Q: This site on the ribonuclease P protein component is crowded with arginines and lysines, set around an exposed strand and some nonpolar side chains. How does a binder accommodate both kinds of chemistry?

The target is: MPATLTKRAEFLAAARGGRAFSRGFVLQGRRRRAEEPGEGVRVGFTCSKKVGNAVARNRAKRRLREIARAVLPEHGRPGWDYVLIGRAGATGSRDFALMTEELSRALGELHGGAS

The starting 94-residue minibinder is: GLEINPDLFIQPFESEEDFKKAAEKEIKKYIIKEVVSTYIILPEDATEEEILEVAEILREQFGVSEEESKLLTGVWQDPETGKYIVRFYLLILQ

The two are predicted to dock like this:
């Protein structure tokens, strides 16, 4: 299981990186600089304000954690920070297998387009 | 056709370099605290509404309003993959 981002500065740094858009969520990612603390793959979870109340946001984040657990051990790159962002009307209800497949594709696109 | 929000600088470019040249000219019109540059890979059927959703997420992440920021976007086709790439510059104003 990748380590979890907890600091606002870590989320802001990922927000300056690249993005891959999918129907189930938005993926952000960046490569850490050599002097930065932290090892391996790290991942953060958040939602847009439009996802809704605390119940809806917590459900979306749980589903994002589950796809991250399933996909990042194989497809995440050491030295990278990722953030998964919940989307209204999608993250809380979209077919889980589709979201898992979407994360694998989004990682490939993010890494292929990050030059 | 698609109607573009006047705060959204979306137009086709032949390359990332052409977008950068246009963006640099536009950026000079403002007093800027910070430029947040990012890119996104779009599905073929992505809509302007979805592009604006990403912009709103950026503003939320940086704690700025539409009055405190300016969004520049460009779209071009990656010659190696054929996929559309959108580059965002979120200009955080002083």
């Amino acid at each position: 299981m990748p380590a979890t981002l907890t600091k606002r500065a870590e989320f802001l740094a990922a927000a300056r990186g690249g993005r891959a858009f999918s129907r189930g969520f938005v993926l952000q990612g960046r490569r850490r600089r050599a002097e930065e603390p932290g090892e391996g793959v790290r991942v953060g979870f958040t939602c847009s304000k439009k996802v809704g109340n605390a119940v809806a946001r917590n459900r979306a984040k749980r589903r994002l954690r589950e796809i991250a657990r399933a996909v990042l051990p194989e497809h995440g790159r050491p030295g990278w920070d990722y953030v998964l962002i919940g989307r209204a009307g999608a993250t809380g209800s979209r077919d889980f297998a589709l979201m898992t497949e979407e994360l694998s594709r989004a990682l490939g696109e993010l890494h292929g387009g990050a030059s | 056709g698609l109607e573009i929000n006047p705060d959204l600088f979306i137009q086709p470019f032949e390359s990332e370099e052409d977008f950068k040249k246009a963006a640099e000219k536009e950026i000079k019109k403002y007093i800027i605290k910070e430029v947040v540059s990012t890119y996104i890979i779009l599905p073929e059927d992505a809509t302007e509404e979805e592009i604006l959703e990403v912009a709103e997420i950026l503003r939320e992440q940086f704690g700025v309003s539409e009055e405190e920021s300016k969004l520049l976007t460009g779209v071009w086709q990656d010659p190696e993959t054929g996929k559309y790439i959108v580059r965002f510059y979120l200009l955080i104003l002083q």

A: We can compare variants, each against the parent sequence, meaning the best design so far. Every structure, gain, loss and unchanged result is a computational estimate rather than a measurement. Substitutions are always in the binder.

Q: Does Y39I+I41H help or harm binding?

A: Neither, really, in the prediction, so the parent stays. Both first-strand positions keep their backbone hydrogen bonds to the target strand. Position 39 loses contact with target G18, G113 and A114, suggesting those contacts are dispensable here.

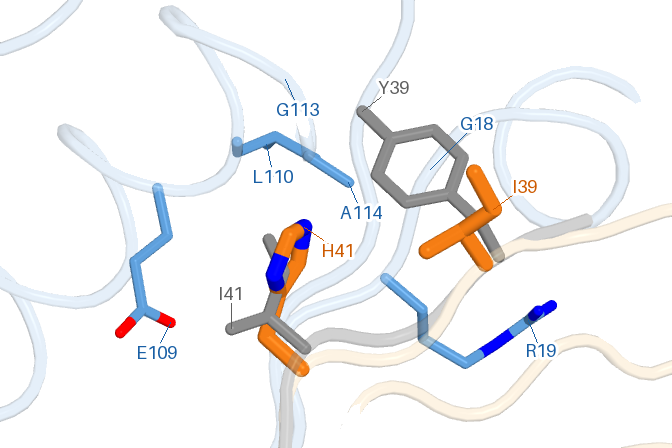
Y39I+I41H near target G18, R19 and E109, with old side chains gray, new ones orange and target residues blue. Throughout, dashed lines are the polar contacts of just the one model drawn; the text follows the consensus of the predictions, so the two can differ.

Q: What's the likely effect of L42F+E50D?

A: Likely a large gain in binding, and this becomes the parent sequence. On the strand, F42 reaches target F21, where leucine had no stable contact. In the second helix, D50 stays against target F21 but trades a salt bridge with target R87 for one with R23. Either substitution could be responsible.

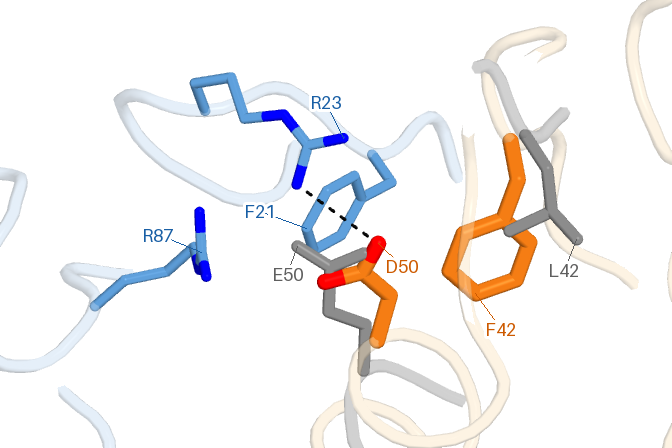
L42F+E50D beside target F21, R23 and R87.

Q: How should V36Y affect complex formation?

A: It is predicted to be strongly disfavoured. The strand's valine only grazes target R16, whereas tyrosine lies against it and forms a hydrogen bond. However, binder E56 loses its salt bridge to target K50, so the bulk may disturb the fit elsewhere.

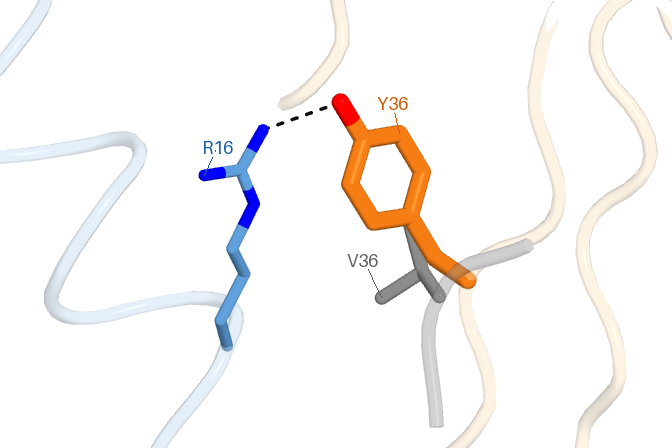
V36Y beside target R16.

Q: If we make Y39T, do we lose affinity?

A: Yes, predicted affinity falls sharply. Threonine loses the contact with target G18 and the backbone hydrogen bonding to R19. Isoleucine kept that bonding, so disrupted strand pairing is the likelier cause.

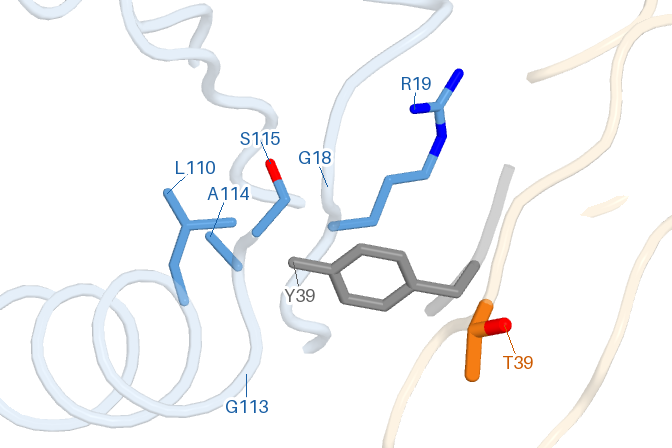
Y39T near target G18 and R19.

Q: Does E60L+K83H reduce affinity?

A: Yes, it greatly reduces computed affinity. In the second helix, leucine gives up glutamate's hydrogen bond to the backbone of target K49. On the third strand, histidine loses lysine's salt bridge to target E109. Both polar links may matter.

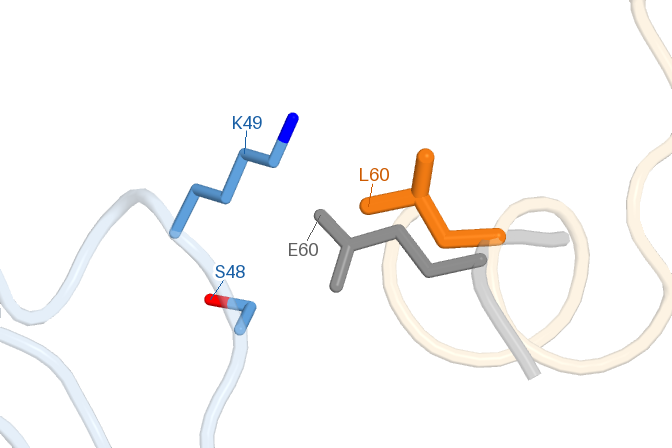
E60L near target S48 and K49.

Q: Is D50N predicted to strengthen or weaken binding?

A: To weaken it considerably. Asparagine is similar in size and still meets target F21, but cannot keep the salt bridge to R23. That points to the negative charge as the useful feature.

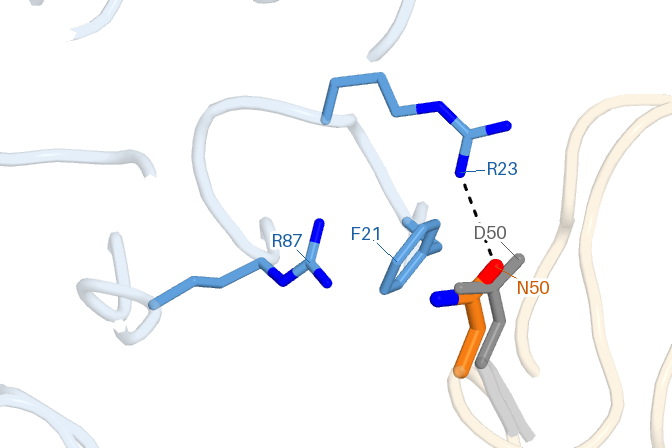
D50N among target F21, R23 and R87.

Q: Tell me plainly whether I40V helps or harms.

A: It helps predicted binding and is carried forward. The smaller strand residue still rests on target R19 but no longer on F21. It may fit more comfortably, though the contacts alone don't explain the gain.

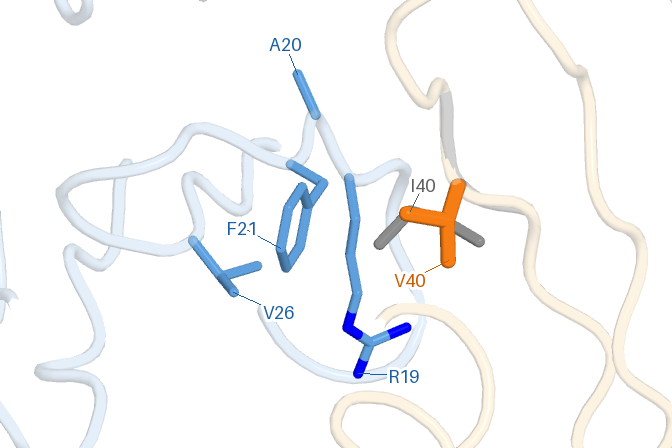
I40V near target R19, A20 and F21.

Q: What is Y39D likely to do?

A: Likely a loss in binding. Backbone pairing with target R19 survives, while the G18 contact goes. Isoleucine lost that contact too without evident cost, so aspartate's charge or poor strand preference may be responsible.

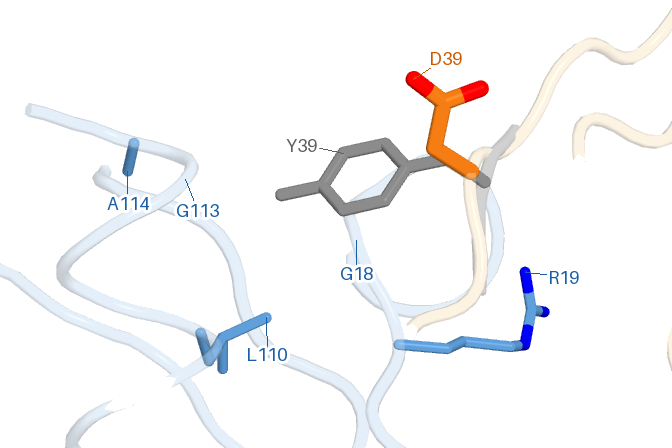
Y39D near target G18 and R19.

Q: Predict the outcome of S37M+E56S+L58V on complex formation.

A: It is predicted to be disfavoured. Strand position 37 only brushes target R16 either way. In the second helix, V58 makes firmer contact with target R19, but S56 drops the salt bridge to target K50, a plausible source of the loss.

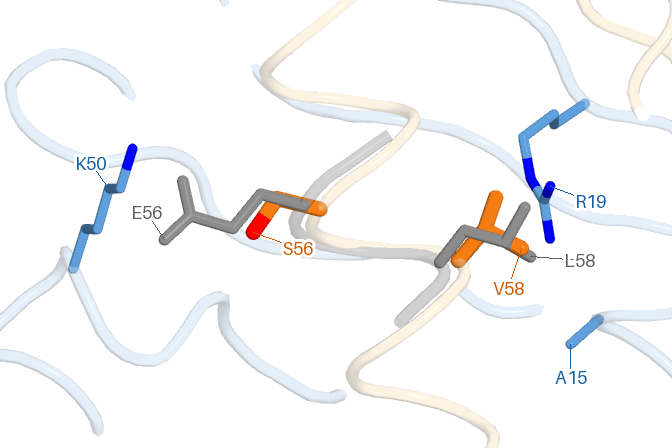
E56S+L58V with target A15, R19 and K50.

Q: Do we lose affinity with V40W+E53S?

A: Yes, modelled affinity falls steeply. Tryptophan extends beyond target R19 to A20 and V26, but binder T38 loses its hydrogen bonds to target G17 and R19, suggesting crowding. In the second helix, serine also removes the salt bridge to target R87.

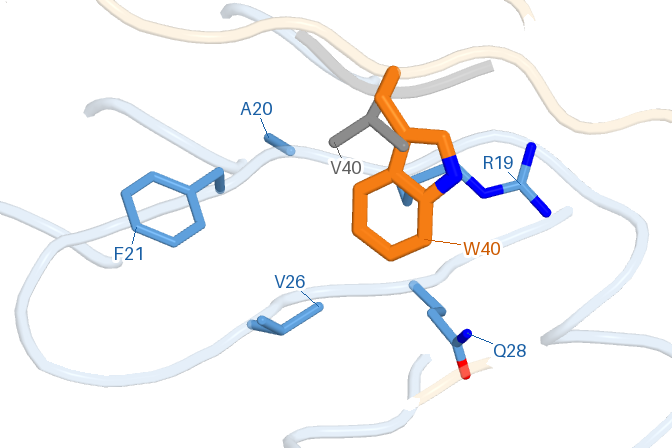
V40W among target R19, A20 and V26.

Q: Does F9G+Y39R+F42Y reduce affinity for the target?

A: No, it raises predicted affinity, and all three join the parent sequence. Loop position 9 has no lasting target contact before or after. R39 keeps backbone pairing with target R19 while leaving G18, and Y42 keeps an aromatic ring against target F21. These contacts don't reveal which substitution helps.

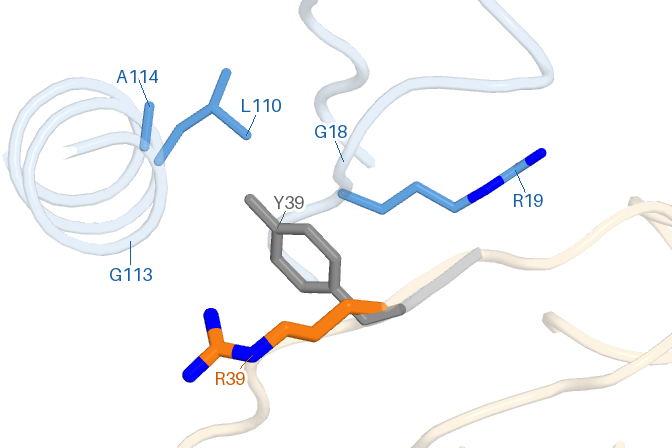
Y39R near target G18 and R19.

Q: Should E53W strengthen or weaken binding?

A: It is predicted to weaken it. Tryptophan touches target F21, F25, V26 and R87 but forfeits the R87 salt bridge, and binder R39 and I41 lose backbone bonds to target R19. Extra nonpolar contact apparently fails to compensate.

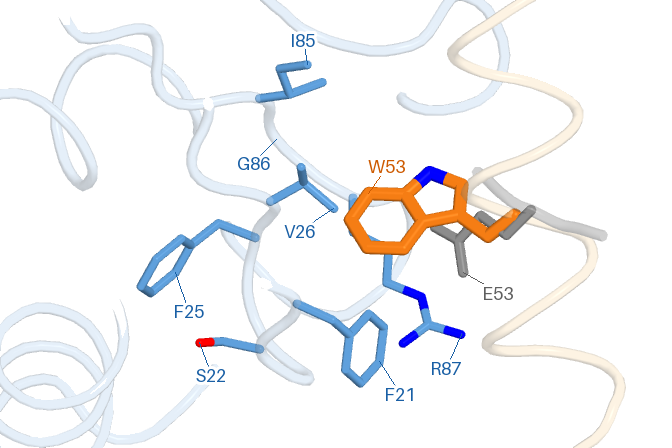
E53W among target F21, F25, V26 and R87.

Q: Does T38M+F62V help or harm?

A: It badly harms predicted binding. On the strand, methionine leans on target R19 but lacks threonine's hydroxyl, and the hydrogen bonds to G17 and R19 vanish. In the second helix, phenylalanine covered target L12, A15 and R16, while valine merely skims R8 and L12.

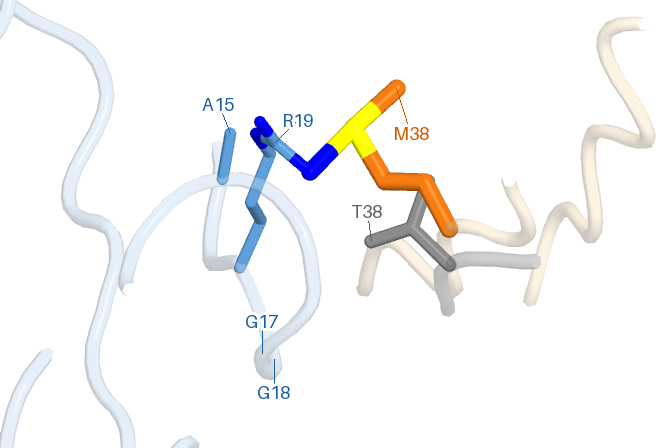
T38M beside target G17 and R19.

Q: What's the likely effect of D50I?

A: Likely a large loss in binding. Isoleucine settles against target R87, giving up F21 and the R23 salt bridge. As with asparagine, the missing charge seems important.

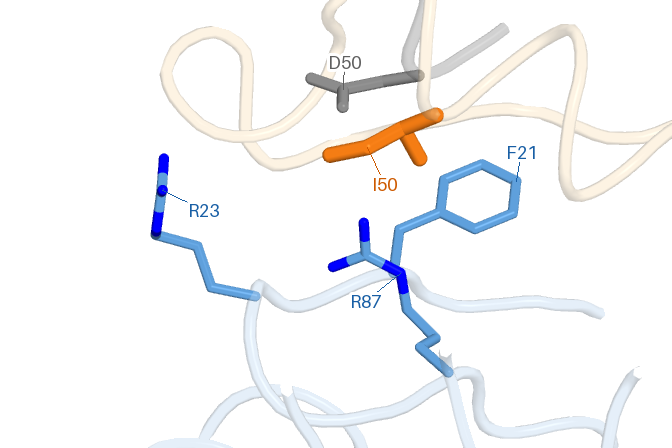
D50I near target F21, R23 and R87.

Q: What does E34A+Y42N+D50I do to complex formation?

A: It is predicted to be heavily disfavoured. Strand position 34 loses its salt bridge to target R16, position 42 leaves target F21, and position 50 loses its bridge to target R23. The binder shifts, and new contacts, including a salt bridge from its R39 to target E109, apparently cannot make up the difference.

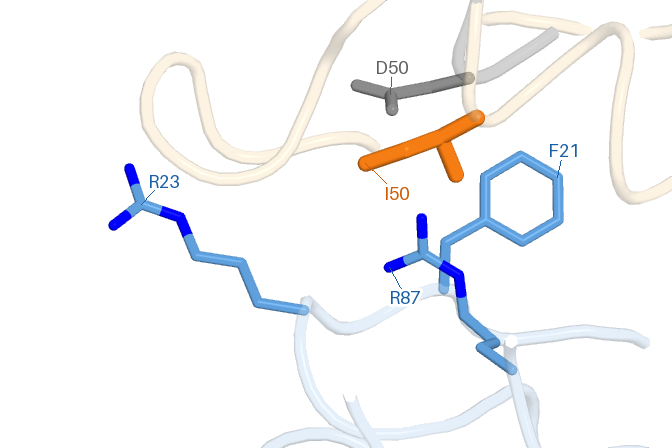
D50I with target F21, R23 and R87.

Q: If we make T38A+E60D+F62L, do we lose affinity?

A: Yes, expected affinity drops markedly. Alanine loses the hydrogen bonds to target G17 and R19, and leucine scarcely reaches the helical patch that phenylalanine covered. D60 exchanges a hydrogen bond to target K49's backbone for a salt bridge with that residue. The individual effects can't be separated.

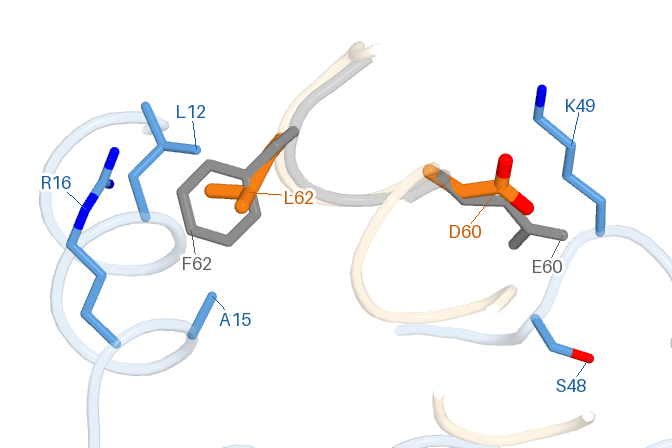
E60D+F62L near target L12, A15, R16 and K49.

Q: Does E34Y+T38Y+L58A lower affinity?

A: Yes, substantially, in the prediction. Y34 loses the salt bridge to target R16, and Y38 rests against target R19 without threonine's hydrogen bonds. Position 58 stays marginal. Backbone pairing with target R19 and F21 also disappears, perhaps because the larger rings push the strands apart.

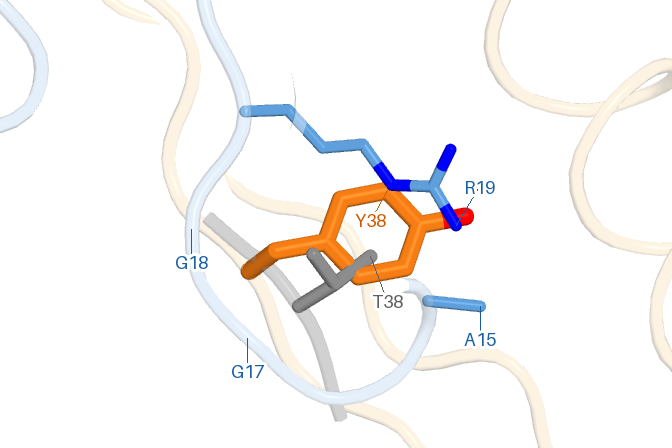
T38Y beside target G17 and R19.

Q: Is V40T predicted to strengthen or weaken binding?

A: Neither; predicted binding stays about the same, and valine is retained. Threonine has a similar branched shape and also sits against target R19, suggesting that size matters more than polarity here.

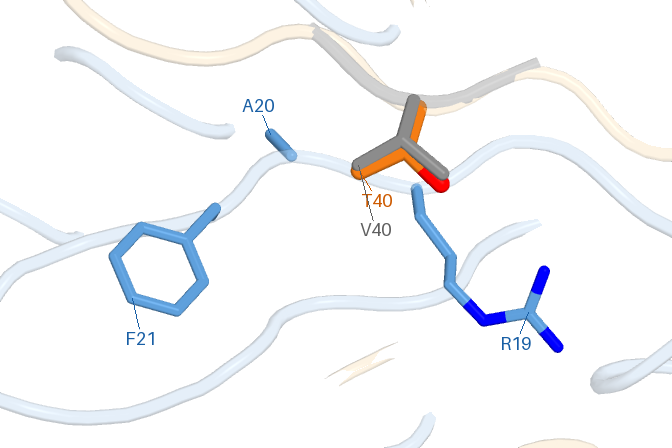
V40T near target R19, A20 and F21.

Q: Which design ranks highest overall?

A: The one carrying F9G+Y39R+I40V+L42Y+E50D. It is predicted to bind far better than the start, with a confidently modelled interface.

Its sequence is: GLEINPDLGIQPFESEEDFKKAAEKEIKKYIIKEVVSTRVIYPEDATEEDILEVAEILREQFGVSEEESKLLTGVWQDPETGKYIVRFYLLILQ

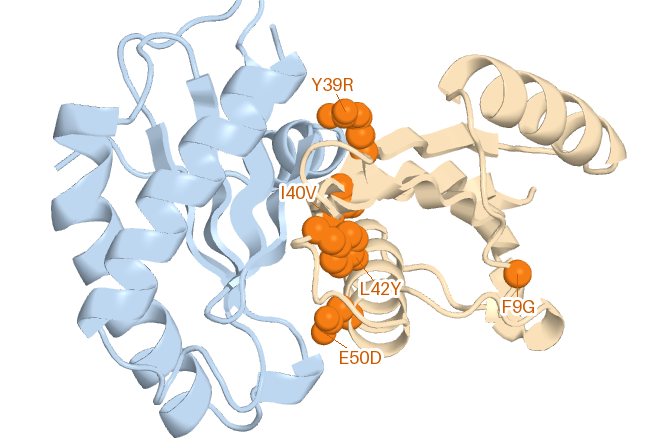
The final complex, with the target pale blue, the binder pale orange and side chains that differ from the start as orange spheres.

Q: So what does this target want from a binder?

A: The predictions favour a strand that pairs with target R19 and F21 through the backbone at positions 39 and 41. They prefer a small branched residue at 40 and aspartate at 50, facing target R23.

Mostly from combined substitutions, they also favour threonine at 38 for hydrogen bonding, an aromatic ring at 42 against target F21, and phenylalanine at 62 over target L12, A15 and R16. Around these, binder glutamates 34, 53, 56 and 60 meet target R16, R87, K50 and K49 respectively, while binder K83 pairs with target E109.

They disfavour removing those charges, placing threonine or aspartate at 39, and adding bulky rings at 36, 38, 40 or 53, where new contacts come with lost hydrogen bonds or salt bridges.